# Designing a minibinder against Aphanomyces Aste57867_23094

The target is the Aste57867_23094 protein from Aphanomyces.

Target sequence: MSTKLTIHGLWPNNEQGPNPADCGGSSLTQGDINSVGADDVAQYWPDVKTGGWTFVSNEWDKHGTCSGLSAVDYVSSAIATQKYIGTPDIISKNAGRNNVLAGDIRTAYGSDYVALICKGSNHALSEVRTCYSSNLQNQIPCPSSVLKQDNCGKQRGSKVSIYSFN

Starting binder: LLPPRRRLKLRLFIRKFRKRRRTSGRTASEVMDEIFEELQAEEEEEEEEQSEKQEEENEENDDDDDGKNDAYFELRVFLQ

Predicted complex (target, then binder):
């Protein structure tokens, strides 16, 4: 039994005004996936519905085309960033627990550097959001528009459930 | 857990990755693995010193981001 963080997306955002989307250009190709490394794509950016790379392709079309990066650089940079950040021990060692403190999870990421997304009445942790400079070299404090998306409880002592997956 | 140390090492990793990715016929994953191994070895050796030393890297600080001061990337990850 374990829990694992996999990529939803790497989104180019603006601190002010609307975020870009669907900026056009060529679609992601099998050659691009192979240049990144197909095993890493399957491991870190899976399509749980199809088992292929349709999900990362859709994320590229919608968000990655606005990044200023090539398809290979976009996908590989997202994977590299997630590989480096990893899964904090407070998440990986508490799979199946329903009494993990939101403040402790936020502290593990750096409190202003993360927004936690919970679902359901038991506040099951569903998604984690972190922020990076436009050249992707630095993790930055998240803008307030991201921080306010955190719905895992305002109190440091708010309880979060971490599900275990087979 | 020392968030500043993790953030400093991410910068080093991304800079090395960007430089090496296009210099061979290797996949991006192979380049990533090479750099991770290098940084892990350095991290194990310098783990105690990083909390006492705050400046280590200033290789290429001319790679400025002055055209997009309001832009940033948001990484979203699922628990699975």
């Amino acid at each position: 039994m374990s829990t694992k963080l996999t990529i939803h997306g790497l989104w180019p955002n603006n601190e002010q005004g609307p975020n870009p989307a669907d900026c056009g250009g060529s679609s992601l190709t099998q050659g691009d996936i192979n240049s990144v490394g197909a095993d890493d794509v399957a491991q870190y950016w899976p399509d749980v519905k199809t088992g292929g790379w349709t999900f990362v392709s859709n994320e590229w079309d919608k968000h990655g085309t606005c990044s200023g990066l090539s398809a290979v650089d976009y996908v590989s940079s997202a994977i590299a960033t997630q590989k480096y950040i990893g899964t904090p021990d407070i998440i990986s060692k508490n799979a199946g627990r329903n009494n993990v403190l939101a403040g402790d999870i936020r502290t593990a990421y750096g409190s202003d550097y993360v927004a936690l997304i919970c679902k359901g009445s038991n506040h099951a942790l569903s998604e984690v959001r972190t922020c990076y400079s436009s050249n992707l070299q630095n993790q930055i404090p998240c803008p307030s528009s991201v921080l306010k998306q955190d719905n895992c409880g305002k109190q440091r002592g708010s309880k979060v459930s971490i599900y275990s997956f087979n | 857990l020392l968030p500043p140390r993790r953030r400093l090492k991410l910068r080093l990793f991304i800079r090395k990755f960007r430089k090496r990715r296009r210099t061979s016929g290797r996949t991006a994953s192979e380049v990533m693995d090479e750099i991770f191994e290098e940084l892990q070895a350095e991290e194990e050796e310098e783990e105690e010193e990083q909390s006492e030393k705050q400046e280590e890297e200033n290789e290429e600080n001319d790679d400025d981001d002055d055209g997009k001061n309001d832009a940033y990337f948001e990484l979203r990850v699922f628990l699975q």

All structures and effects on binding here are computed estimates, untested by experiment.

## The binder's strand and first helix

Trial 1 makes P3N+R7E+F73I+L75H, and predicted affinity slips. On the binder's strand, I73 no longer reaches target P12 and S67 as phenylalanine did. H75 gains a hydrogen bond to the backbone of target A78 but puts a polar ring beside target L10 and Y132. In helix 1, E7 loosens its hold on target Y113, while position 3 has no steady contact either way. Poorer hydrophobic packing is a plausible cause.

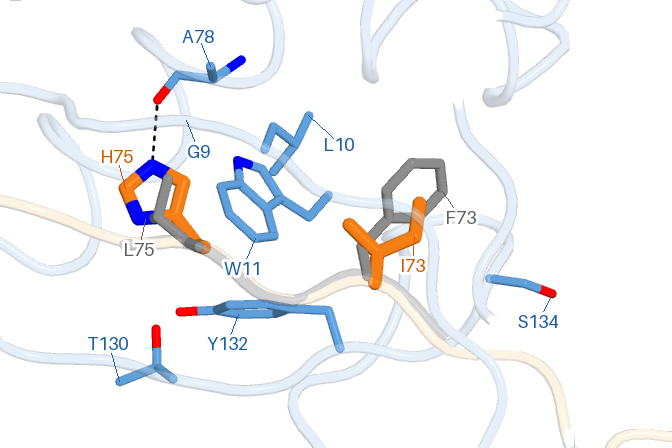
L75H and F73I near target L10, A78 and Y132, with old side chains gray, new ones orange and target residues blue. Each close-up shows one of several predicted models, with close polar atoms joined by dashes; the discussion ignores those that don't recur across predictions.

For trial 2, L10F+I14M+Y72W+F78L, we'd expect stronger binding than the starting design's, and all four mutations carry forward. The larger F10 in helix 1 keeps target Y84 and Y132 and adds T81, Q137 and N138, while M14 stays against Q137. On the strand, W72 still lies against target P143 and V146 but gives up tyrosine's hydrogen bond to N13, and L78 loses target I7 and F55. F10's broader packing may drive the gain, though no variant isolates it.

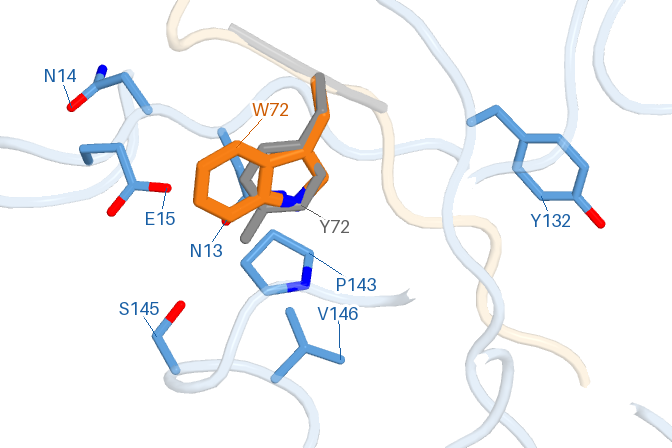
Y72W beside target N13, E15, P143 and V146.

Trial 3 tries F17Q+D64S+D65R+F73A; binding drops sharply, per model. Binder A73 keeps its backbone bond to target Y132 but loses all its packing against L10, P12, S67, S134 and L136. Q17 only grazes target S76 and A80, where phenylalanine sat firmly. Loop positions 64 and 65 had little contact to lose, so the missing rings are the likelier cause.

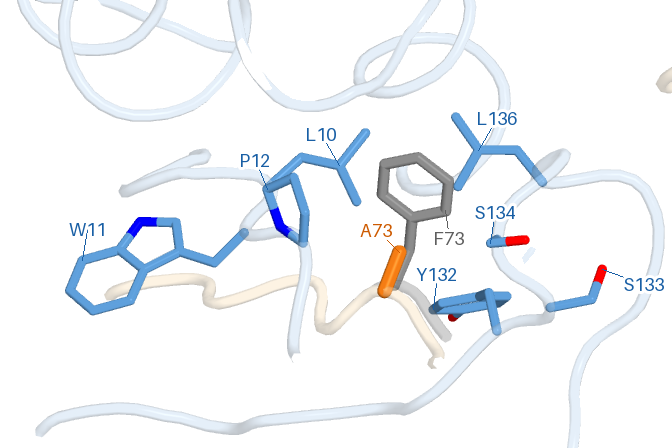
F73A near target L10, P12, S134 and L136.

In trial 4, the predicted affinity conferred by F13L+A28R+N69Q+R76E trails that of the best design so far. Binder E76 replaces a like-charge pairing with a salt bridge to target R129, but now sits near the equally negative E127. Binder L13 loses target A80, Q69 loses a hydrogen bond to target S134, and R28 adds contact with target S76. The new salt bridge apparently cannot offset the other changes.

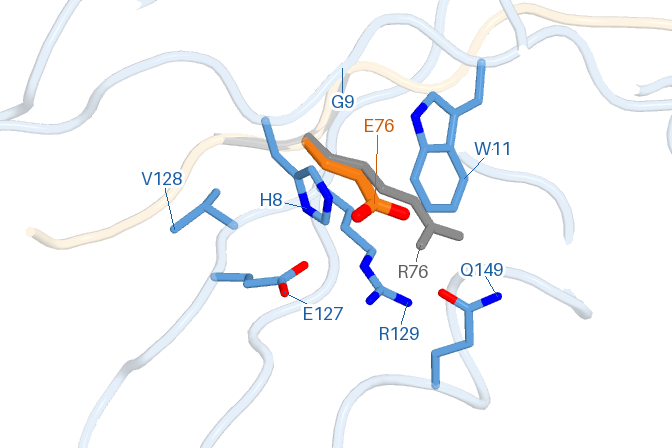
R76E among target H8, W11, E127 and R129.

Trial 5, F10D+S29N+W72R+V77F, appears severely detrimental to predicted binding. The model cannot place this variant reliably, so only the old contacts offer clues. Charges replace the binder's well-packed F10 and W72, a bulky ring replaces V77 between target L5, I7 and V128, and the serine that hydrogen-bonded to target V36 and D40 is gone. Any of these could disrupt the fit.

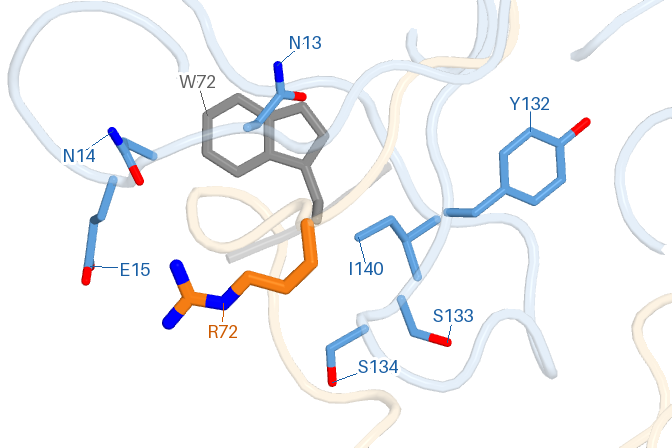
W72R near target N13, N14 and E15.

## The N-terminus and both helices

Where trial 6 makes L1Q+L2M, modeled affinity is preserved, and the best design so far stays unchanged. Binder Q1 moves from target A108 to T107, while M2 keeps target I85 and takes over the backbone bond to A108. The terminus seems simply to exchange comparable contacts.

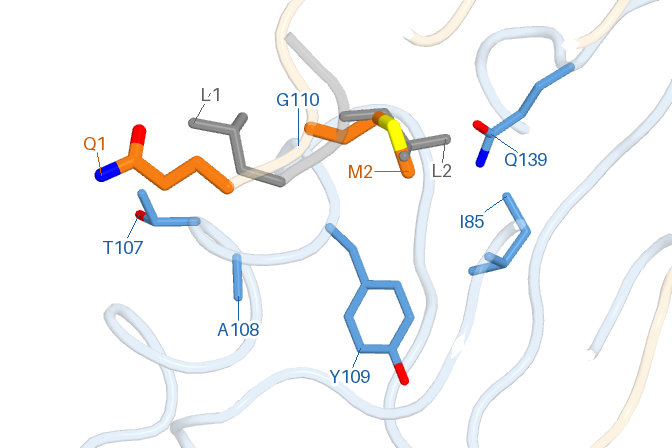
L1Q and L2M near target I85, T107 and A108.

For trial 7, A28G+N69H, we'd expect binding on par with the best design so far, so neither mutation is kept. At the start of helix 2, G28 loses side-chain contact with target V36 but retains the backbone bonds to S35 and V36, which probably matter more. Binder H69 trades a hydrogen bond to target S134 for contact with I140.

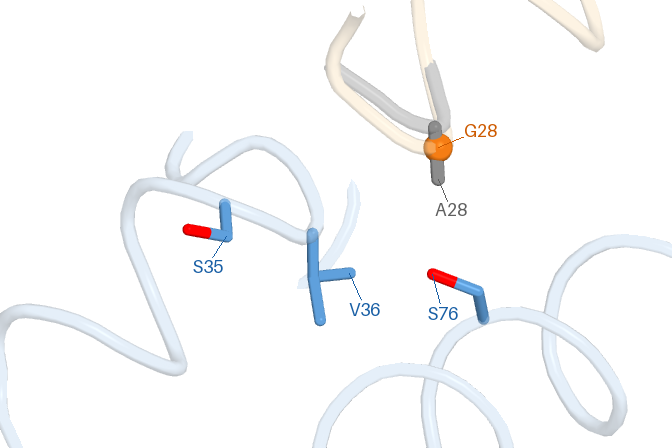
A28G beside target S35, V36 and S76.

Trial 8 tries K9N+F17D+F73D+L75W; binding falls steeply, per model. No dependable pose emerges. Binder K9 had only brushed the target, but F17 and F73 were packed against it, and burying aspartate is costly. Tryptophan may also be too large for L75's space between target L10, T81, Q82 and Y132.

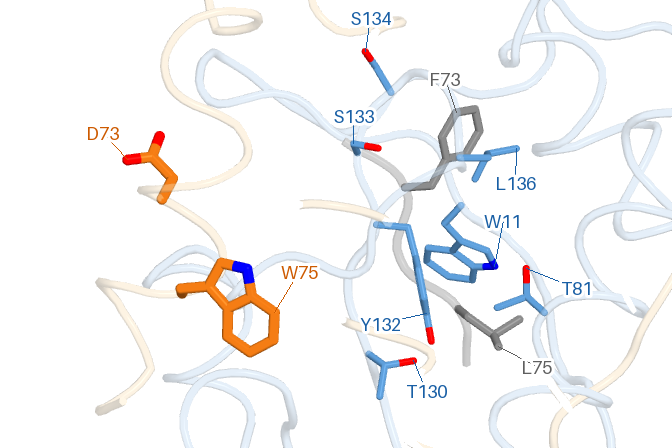
L75W and F73D laid onto the earlier design's pose, near target T81, Y132 and L136.

In trial 9, the computed affinity conferred by R7E+T27H falls below that of the best design so far. Binder E7 hydrogen-bonds to target Y113, and H27 swaps contact with target S35 for a bond to the N34 backbone. Meanwhile, binder R6 loses its bond to target Y84, and R11 and R15 leave target Q137. Helix 1 may be seated less well, although the contacts do not settle the cause.

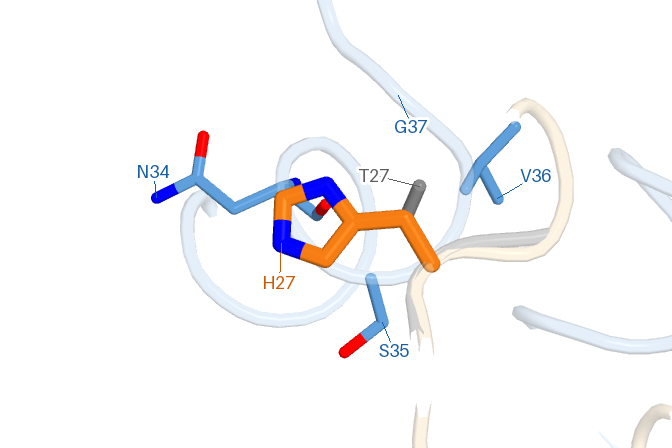
T27H beside target N34, S35 and V36.

Trial 10, M14V+R18A+M32K+E74M, appears strongly detrimental to predicted binding. The pose shifts. In helix 2, M32 had nestled among target S76, I79, A80 and K83; lysine loses these contacts, perhaps because its charge suits neither the nonpolar residues nor K83. Binder M74 forfeits the salt bridge to target R129, A18 loses a hydrogen bond to target N135, and V14 moves from target Q137 to A80.

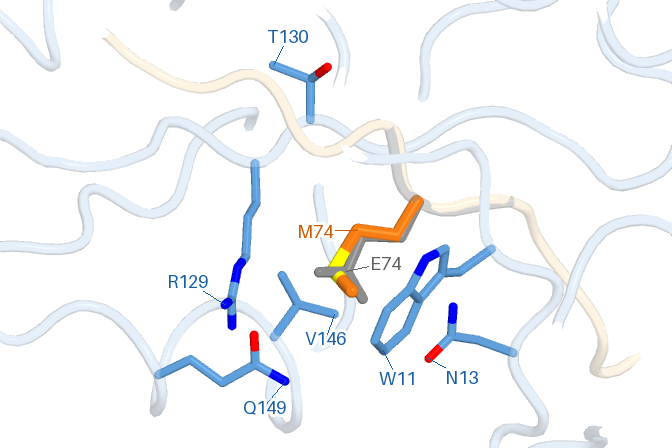
E74M near target W11, R129 and V146.

## Helix 1 and the loop before the strand

Where trial 11 makes R6Y+R7K+F13T+D65A, predicted affinity holds level, and the mutations are not retained. Binder Y6 loses a backbone hydrogen bond to target Y84, K7 leaves target Y113, and T13 keeps Y84 but loses A80. Position 65 remains uninvolved. New hydrogen bonds from binder R21 to target S35 and S76 may compensate.

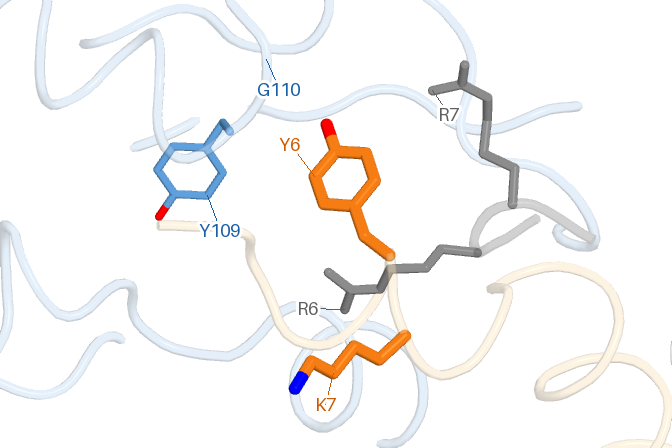
R6Y and R7K near target Y109 and G110, with the old binder laid onto the new pose.

For trial 12, D66A+D70A, we'd expect binding to be stronger than that of the best design so far, and both mutations carry forward. Binder D70 had lain against target E15, making a backbone bond but placing two negative charges together. A70 instead rests on target P12, while A66 only skims the surface. Relief of charge repulsion is a reasonable explanation, though helix 1 also gains contacts with target A108 and Y109.

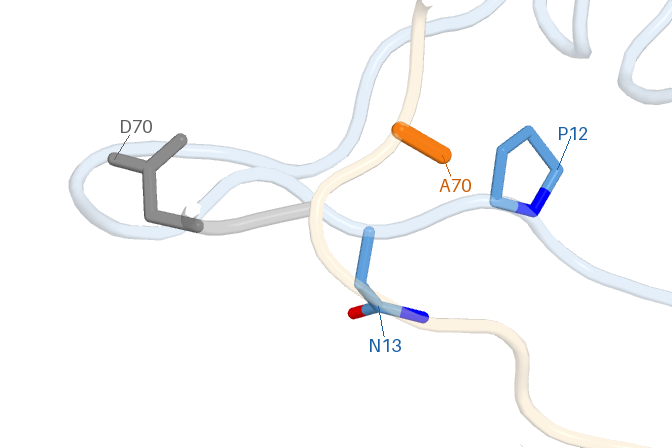
D70A near target P12 and N13, with the old binder laid onto the new pose.

Trial 13 tries F17H+A28R+F73Q+L75Y; binding drops heavily, per model. In a shifted pose, binder Q73 and Y75 make only glancing contacts and lose their backbone bonds to target Y132 and T130. H17 loses target A80. Binder R28 gains a salt bridge to target D73, which seems a poor exchange for unseating the strand.

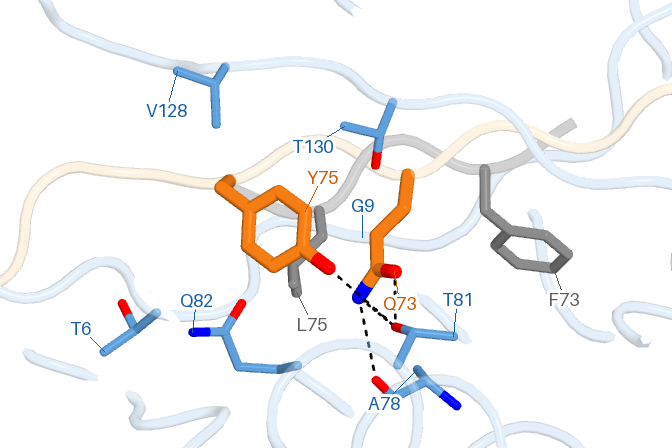
L75Y and F73Q near target T81, Q82 and T130, with the old binder laid onto the new pose.

In trial 14, the predicted affinity conferred by R11W+G67E trails that of the best design so far. Binder W11 touches target Q137 where arginine touched N138, and loop position 67 stays marginal. Binder R6 and R7 lose their hydrogen bonds to the backbone of target A108 and Y109, suggesting a small disturbance of helix 1.

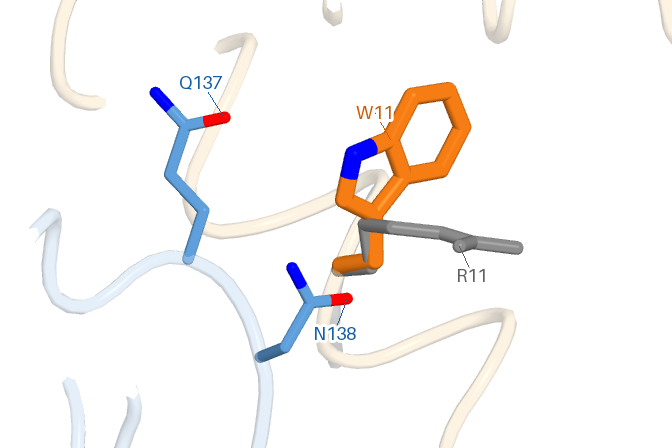
R11W beside target Q137 and N138.

## Side chains along the strand

Trial 15, N69I+A71I+L78A+Q80H, appears detrimental to predicted binding. Binder A78 keeps its backbone bond to target T6 but no longer covers H8 and E127. I71 repeats alanine's contacts, I69 moves from target G68 to C66 and S67, and H80 gains a hydrogen bond to T6. Lost packing at position 78 may outweigh these additions.

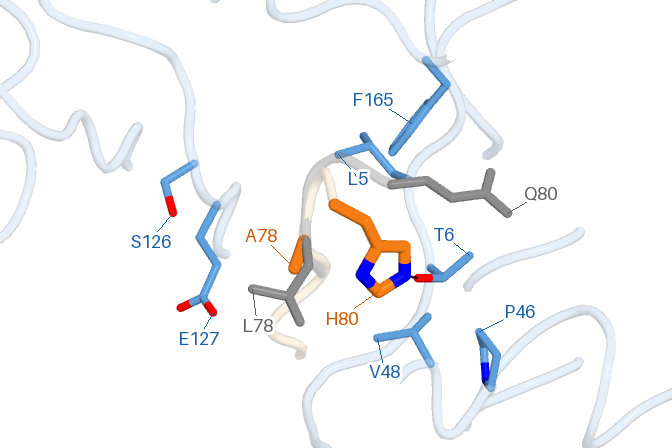
L78A and Q80H near target T6, V48 and E127.

Where trial 16 makes R15K+V77A, modeled affinity is essentially preserved, and neither mutation is adopted. Binder K15 settles against target Q137, which arginine only brushed. A77 retains target L5 and the backbone bond to V128 but loses its other packing. Position 77 seems to tolerate a smaller residue, unless other gains mask the cost.

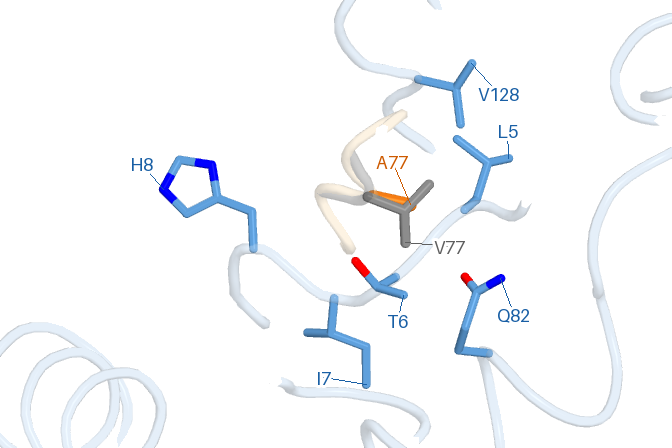
V77A among target L5, I7, Q82 and V128.

For trial 17, R6I+E74R+R76T+V77A, we'd expect weaker binding than that of the best design so far. Binder R74 replaces the salt bridge to target R129 with a second positive charge, although T76 now hydrogen-bonds to R129. I6 loses the bond to target A108, and A77 again sheds packing. Since V77A was tolerated in trial 16, the charge reversal and lost helix bond are likelier causes.

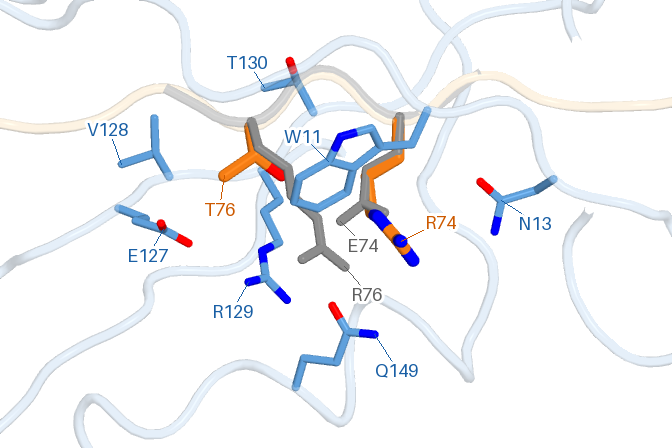
R76T and E74R near target W11, E127 and R129.

## What this target wants from a binder

The best design overall comes from trial 12 and carries L10F+I14M+D66A+D70A+Y72W+F78L. It is predicted to bind far better than the starting design, with a confidently modeled interface.

Final binder: LLPPRRRLKFRLFMRKFRKRRRTSGRTASEVMDEIFEELQAEEEEEEEEQSEKQEEENEENDDDDAGKNAAWFELRVLLQ

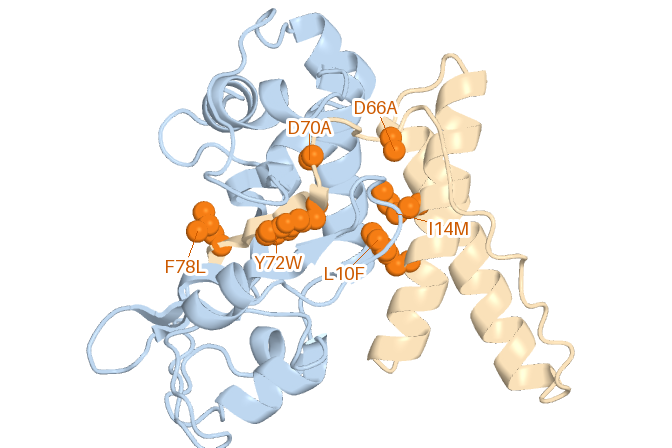
The final complex, with the target pale blue, the binder pale orange and side chains that differ from the start as orange spheres.

The predictions favor a binder strand, positions 71 to 79, that bonds backbone to backbone with target T6 to N13 on one side and S126 to Y132 on the other. Its side chains should include an aromatic at 72, phenylalanine at 73, leucine at 75, a small nonpolar residue at 77 and more than alanine at 78. Glutamate at 74 complements target R129, and neutral residues suit loop positions 66 and 70.

On the binder's helices, the models favor F10, F17 and M32 against the target surface running from S76 to Y84, with S29 hydrogen-bonding to target V36 and D40. Binder positions 1, 2, 13, 28 and 65 look more permissive.

Avoid charged or polar residues at binder positions 10, 17, 32 and 73, rings at 75 and 77, and positive charge at 74. Because mutations were always tested in groups, these preferences are inferences; the most consistent is F73, since every variant that replaces it is predicted to bind worse.